Side-chain changes in a minibinder designed against a Neisseriaceae Smg homolog

The target, a protein Smg homolog from Neisseriaceae, is modelled with this sequence: MRNVVAFLLEHFADVRDIPQPQDLGEMLEDAGFEYDDISDALTCVHLLDELPEINQSSLHRQQPALRVYHIEELEILSTEIRGLLHFLEHSGTINAMQREYIIHALMHLPYDNITLENAKVLALLVLWAHRSELPVLIGDELMSVLHGKSTMQ

The starting design is a 91-residue minibinder: MTPRERLLALVERRRDDLSPAQVAKLRRIAATEDGDLLELNAEGRTDAQILALYGVAPKDPSEGPGYSWVRPPEAVREYNAARRAVARARR

Predicted complex (target, then binder):
Amino acid sequence: MRNVVAFLLEHFADVRDIPQPQDLGEMLEDAGFEYDDISDALTCVHLLDELPEINQSSLHRQQPALRVYHIEELEILSTEIRGLLHFLEHSGTINAMQREYIIHALMHLPYDNITLENAKVLALLVLWAHRSELPVLIGDELMSVLHGKSTMQ
Amino acid sequence: MTPRERLLALVERRRDDLSPAQVAKLRRIAATEDGDLLELNAEGRTDAQILALYGVAPKDPSEGPGYSWVRPPEAVREYNAARRAVARARR
Repeated sequence: MRNVVAFLLEHFADVRDIPQPQDLGEMLEDAGFEYDDISDALTCVHLLDELPEINQSSLHRQQPALRVYHIEELEILSTEIRGLLHFLEHSGTINAMQREYIIHALMHLPYDNITLENAKVLALLVLWAHRSELPVLIGDELMSVLHGKSTMQ
Repeated sequence: MTPRERLLALVERRRDDLSPAQVAKLRRIAATEDGDLLELNAEGRTDAQILALYGVAPKDPSEGPGYSWVRPPEAVREYNAARRAVARARR
């Protein structure tokens, strides 16, 4: 998934410039990306279009200052993923609606792909799609994930 | 019939509706996935529902040309729940 998201952010200035999913999937397959990487990324991009429905569902739940996780979410989302989301929101990097997108998109990935790396990739994706500003240090760390570089570098 | 043979038989039944990449994915799953998970995923489901759990939508001429790249949301949640259930049962 990381490689496809990196490609999208590099080749398109705006999420609205992205082709329809069938055309984009064929283009990515012709470019040599693996089927699962394409399917994972395009599913997450598609969920950006459903963001108002995600936000409305979240608004109907009481939203305390600390996000309360359902049992299914606790079993799937690691302590590291939940810590990342708390840090990004508390630092002002993401808002609550963007947090709910990242959680929702992670829950649509196959179990083995619900990883801290992919949580960072999805944070970048939603911030890019919303044209959100990135604090310099956080932005550099997230961007290094897209290029497959170690966080130690 | 083993769960692996059942999935492979499903692939052959739907061969005309599946892309080469989708066939390759499903064969890989049949060869490598946990047999208890394969069995759980097949219980009480149609061919289309089983394929959806693995992120595969067979071609449907009534829905237009080409193959879907986007996974049905319910199917992924069901797959992940099945994986957790198998993991718990092995304790």

The site is largely helical and rich in acidic residues. Binder helix 2 meets target Tyr35 and Asp36, a binder loop crosses target Ser39 to His46, and binder helix 5 lies against target Glu75 and His108 to Asp112. All structures and effects described here are computed, not measured in the laboratory. Each step mutates the current lead, the best binder design so far, and is judged against it.

The first step puts valine in place of both Trp69 and Arg88. The tryptophan rests on target Gly25, Glu29, Tyr35, Ile38 and Leu42, while the arginine pairs with target Glu75. Predicted binding is reduced, and the variant cannot be placed reliably. Losing the broad indole surface is a plausible cause, though the mutations are not separated.

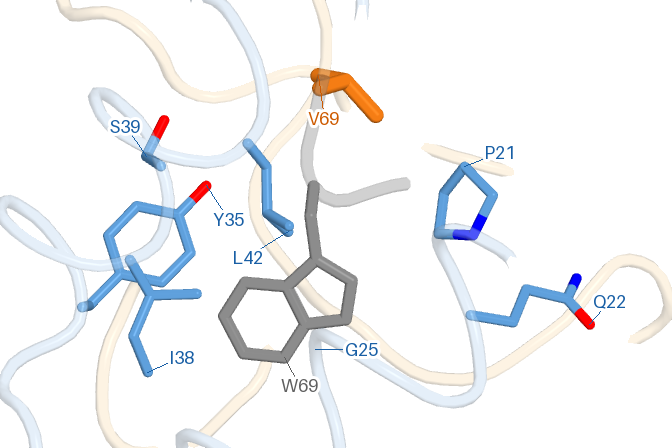
Valine (orange) in place of Trp69 (gray), with target residues including Tyr35, Ile38 and Leu42 in blue. Each close-up shows one of several predicted models, with close polar atoms joined by dashes; the description keeps to bonds found in a majority of the models.

Next comes histidine in place of Asn80, which hydrogen-bonds from helix 5 to the target backbone at Leu109 and Tyr111. This is computed to be unfavorable. The new geometry is uncertain, but a bulkier ring probably cannot reproduce the amide's bonds.

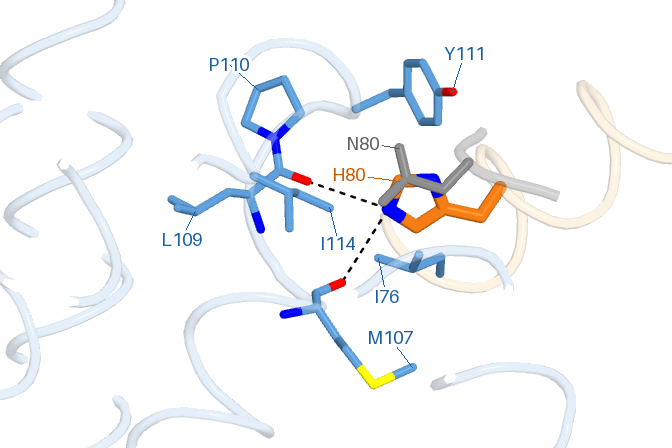
Histidine in place of Asn80, near target Leu109, Pro110 and Tyr111.

Arginine then goes in place of both Lys59, in a loop, and Ala81, in helix 5, neither of which touches the target consistently. Predicted binding is improved, and both mutations are kept. Arg81 forms a salt bridge with target Glu72, Arg59 finds no regular partner, and binder Arg71 gains a hydrogen bond to target Ser39. The new charge pair is the likeliest explanation, although Arg81 is not tested alone.

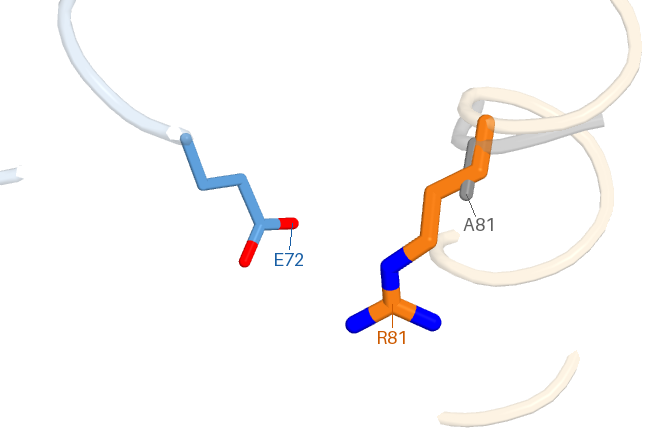
Arginine in place of Ala81, with target Glu72.

Proline in place of Asp60 alters a loop residue with no lasting target contact. Predicted binding is reduced, with no dependable model of the complex. Contacts do not explain this; proline may restrict the loop's shape.

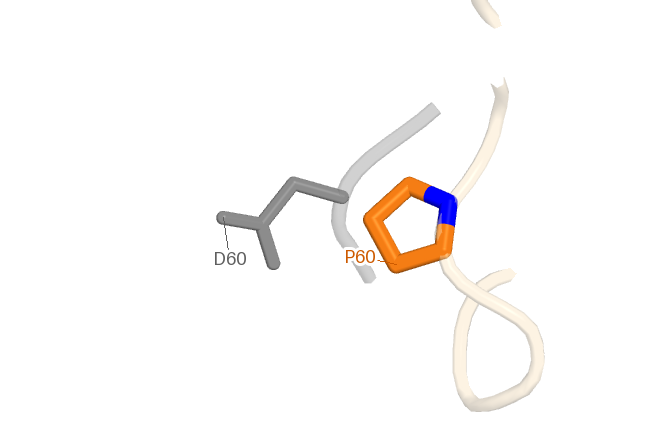
Proline in place of Asp60, with no target residue near enough to draw.

The following step combines phenylalanine in place of Lys25 with histidine in place of Arg84. The lysine lies against target Tyr35 and pairs with Asp36; the arginine lies against target Ile76 and Tyr111 and pairs with Glu75. The combination is computed to be strongly unfavorable, and its placement is unresolved. Removing salt bridges at both ends of the interface may be responsible.

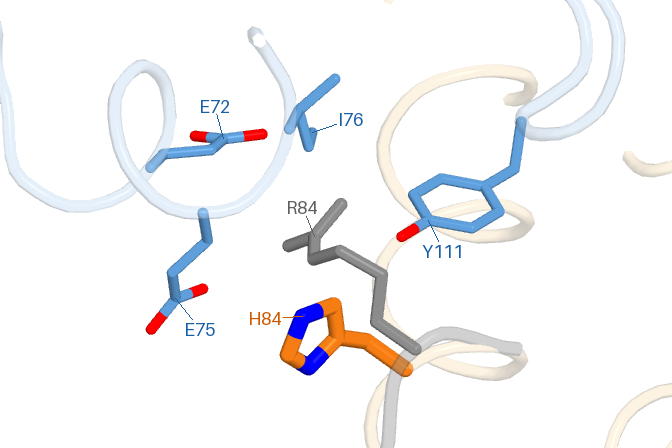
Histidine in place of Arg84, near target Glu75, Ile76 and Tyr111.

Leucine in place of Ala21 enlarges a helix 2 residue that touches target Tyr35. Predicted binding is reduced. No trustworthy arrangement emerges, so crowding in this version of the interface is only a conjecture.

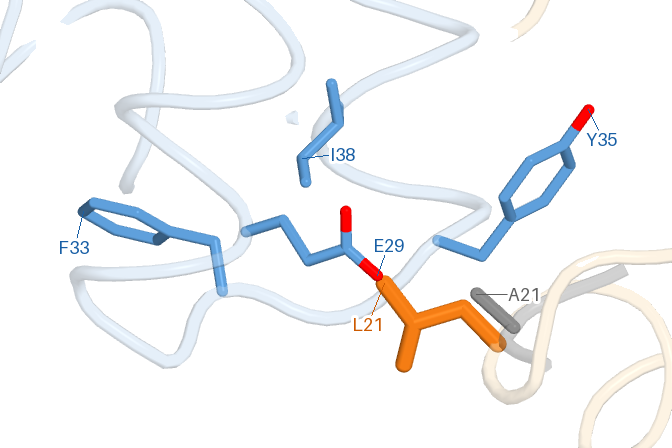
Leucine in place of Ala21, near target Glu29, Phe33 and Tyr35.

Lysine is next put in place of both Arg71 and Arg77. From the loop, Arg71 pairs with target Asp40, hydrogen-bonds to Ser39 and touches Pro110; from helix 5, Arg77 rests on target His108. The result is computed to be unfavorable. Lys71 keeps the salt bridge and a backbone hydrogen bond to target Thr43 but loses the Ser39 bond and Pro110 contact, while Lys77 only grazes target His104, Met107 and His108. At one or both positions, arginine's flat guanidinium group seems to offer more than charge.

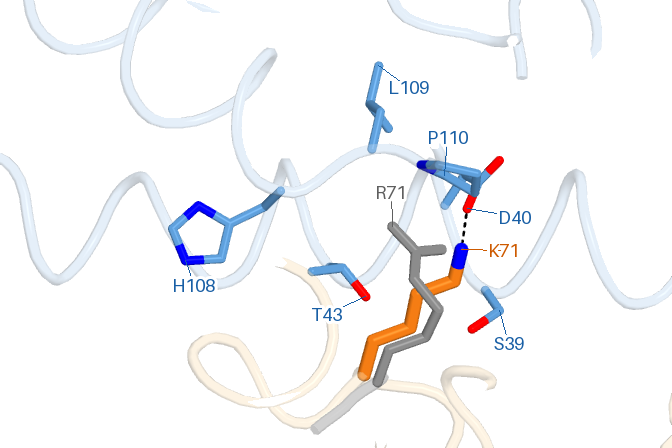
Lysine in place of Arg71, near target Ser39, Asp40 and Pro110.

Valine in place of Arg84 shortens the side chain that reaches target Glu75, Ile76 and Tyr111. Predicted binding is essentially unchanged, and the current lead keeps arginine. Val84 touches only Tyr111, suggesting that the salt bridge from this position is dispensable.

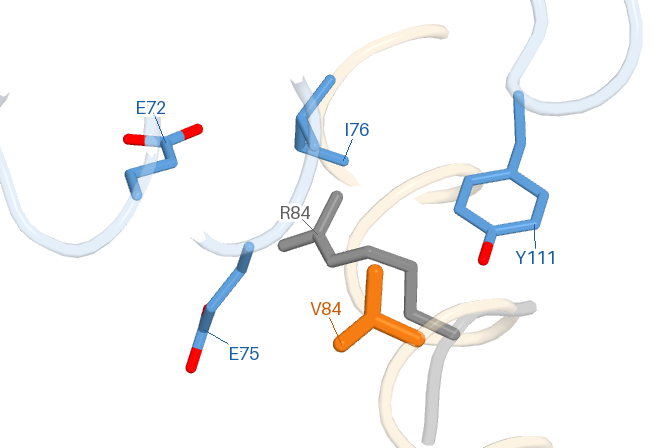
Valine in place of Arg84, near target Glu75, Ile76 and Tyr111.

Serine in place of Gly66 adds a side chain where the loop just brushes target Gln22. Predicted binding is reduced, and the new contacts cannot be established. The loop may need a backbone conformation that glycine adopts more easily.

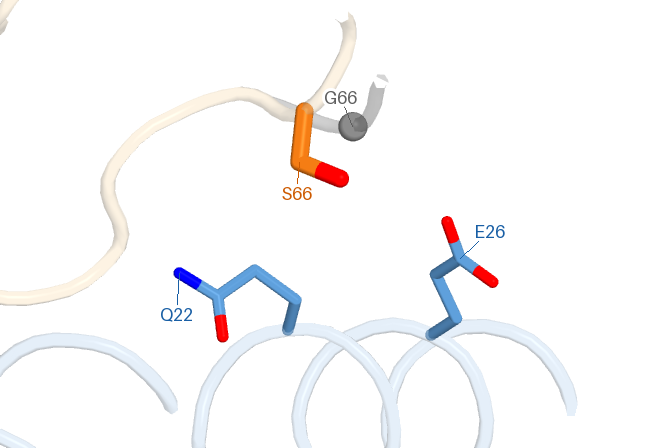
Serine in place of Gly66, with target Gln22 and Glu26.

Tyrosine in place of Lys25 exchanges the salt bridge to target Asp36 for an aromatic ring beside target Tyr35. This is computed to be favorable and enters the current lead. Tyr25 lies against both residues. Elsewhere, binder Ser19 and Ala21 gain hydrogen bonds to target Glu29, while binder Val70 leaves target Pro21 and binder Arg71 loses its Ser39 bond and its close packing against Asp40. Ring packing and a small shift of helix 2 may outweigh these losses. The earlier phenylalanine result could reflect either its missing hydroxyl or the accompanying His84.

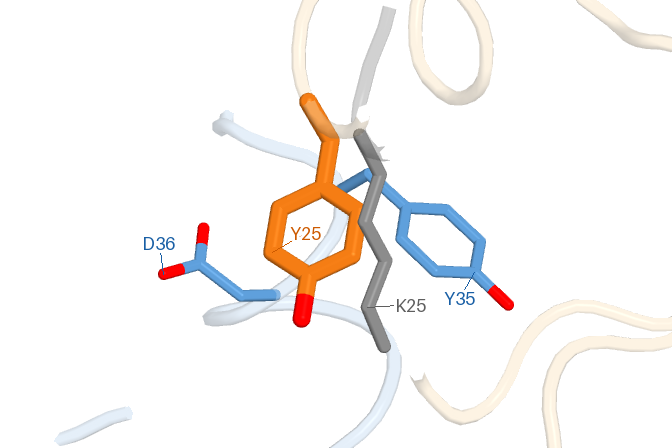
Tyrosine in place of Lys25, with target Tyr35 and Asp36.

One helical turn along, valine goes in place of Arg28, which forms salt bridges with target Glu34 and Asp36. Predicted binding is greatly reduced, and the binder has no well-defined position. A short, neutral side chain presumably leaves this acidic patch without a partner.

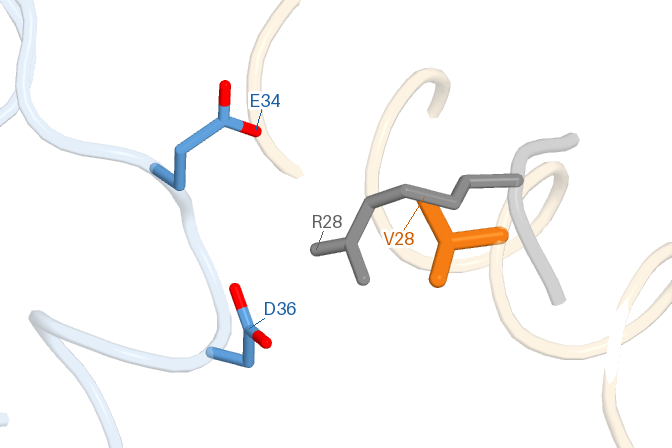
Valine in place of Arg28, overlaid on the earlier design's pose, with target Glu34 and Asp36.

Glutamate in place of Ala21 changes a residue that now touches target Glu29 and makes a backbone hydrogen bond to it. The mutation is computed to be highly unfavorable. The structure is uncertain, but repulsion between neighboring carboxylates is a reasonable inference.

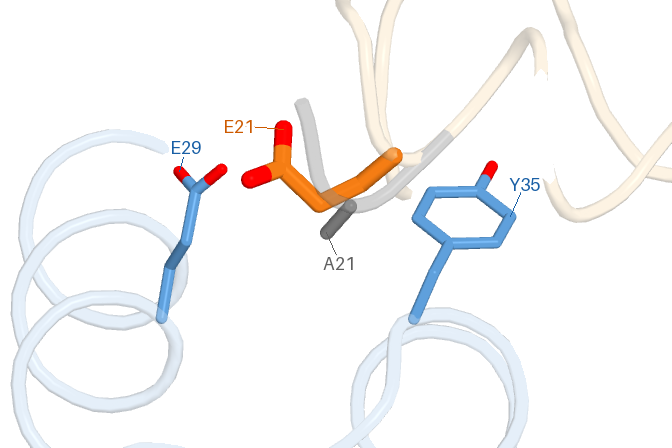
Glutamate in place of Ala21, with target Glu29 and Tyr35.

Histidine in place of Tyr25 is then paired with glutamate in place of Arg71. The tyrosine covers target Tyr35 and Asp36, and the arginine engages target Asp40, Thr43 and Pro110. Predicted binding is sharply reduced, and no credible complex results. A negative charge facing Asp40 probably hurts, though the smaller ring at position 25 may also contribute.

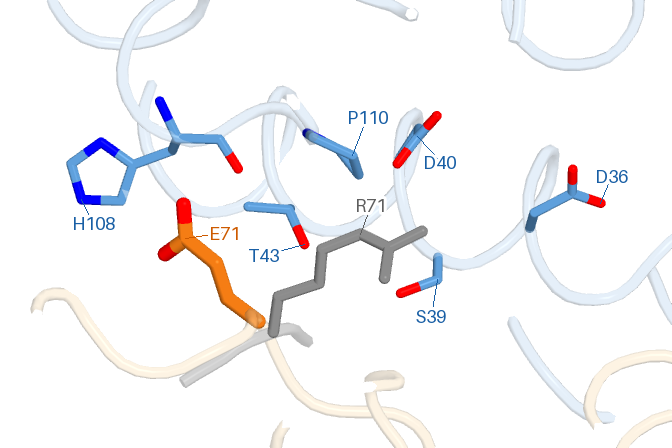
Glutamate in place of Arg71, overlaid on the earlier design's pose, near target Asp40, Thr43 and Pro110.

Threonine in place of Arg28 substitutes a small polar group for the partner of target Glu34 and Asp36. Predicted binding is greatly reduced. Thr28 makes no persistent contact, although binder Val70 regains target Pro21. Together with the valine result, this points to a need for reach and positive charge, though both β-branched residues may also weaken the helix.

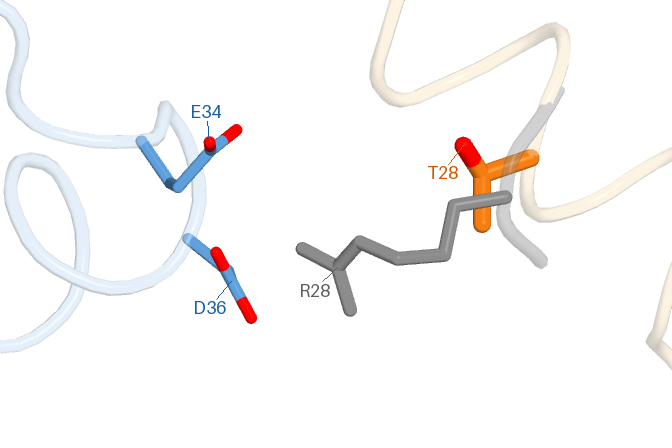
Threonine in place of Arg28, with target Glu34 and Asp36.

Another step joins leucine in place of Ala21, which contacts target Glu29, with isoleucine in place of Val56, a loop residue resting on target Tyr35. The pair is computed to be strongly favorable and is kept. Leu21 spans target Glu29, Glu34 and Tyr35, Ile56 stays on Tyr35, and binder Ser19 and Trp69 lose their contacts with Glu29. Fuller nonpolar packing around Tyr35 may explain the gain. Since leucine alone is unfavorable in the earlier prediction, the benefit could come from Ile56, from the pair, or from leucine fitting better once Tyr25 is present.

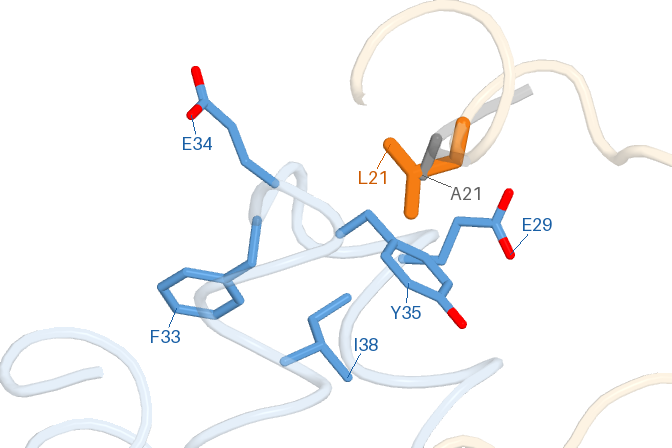
Leucine in place of Ala21, near target Glu29, Glu34 and Tyr35.

This design is the best overall, with predicted binding greatly improved over the start and a confidently modelled interface. It carries Leu21, Tyr25, Ile56, Arg59 and Arg81: MTPRERLLALVERRRDDLSPLQVAYLRRIAATEDGDLLELNAEGRTDAQILALYGIAPRDPSEGPGYSWVRPPEAVREYNRARRAVARARR

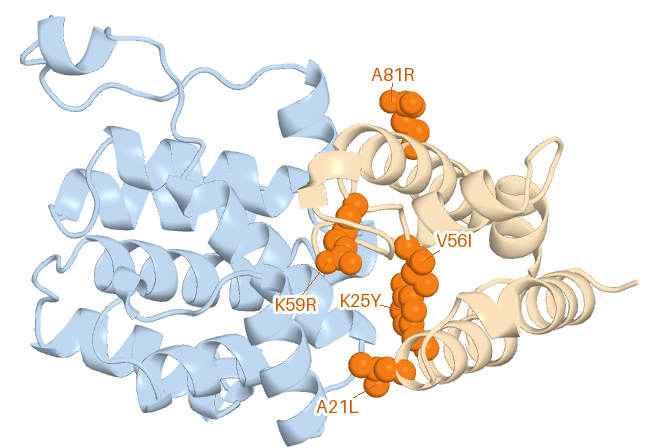
The final complex, with the target pale blue, the binder pale orange and side chains that differ from the start as orange spheres.

The predictions favor a binder that surrounds target Tyr35 with nonpolar and aromatic side chains, here Leu21, Tyr25, Ile56 and Trp69, and meets the nearby acids with arginines: Arg28 for target Glu34 and Asp36, and Arg71 for target Asp40. They also favor a small amide at binder position 80 to bond with the target backbone, whereas position 84 tolerates valine against target Tyr111. They disfavor short neutral residues at binder position 28, negative charge at 21 and probably 71, and proline at 60 or serine at 66 in the loop.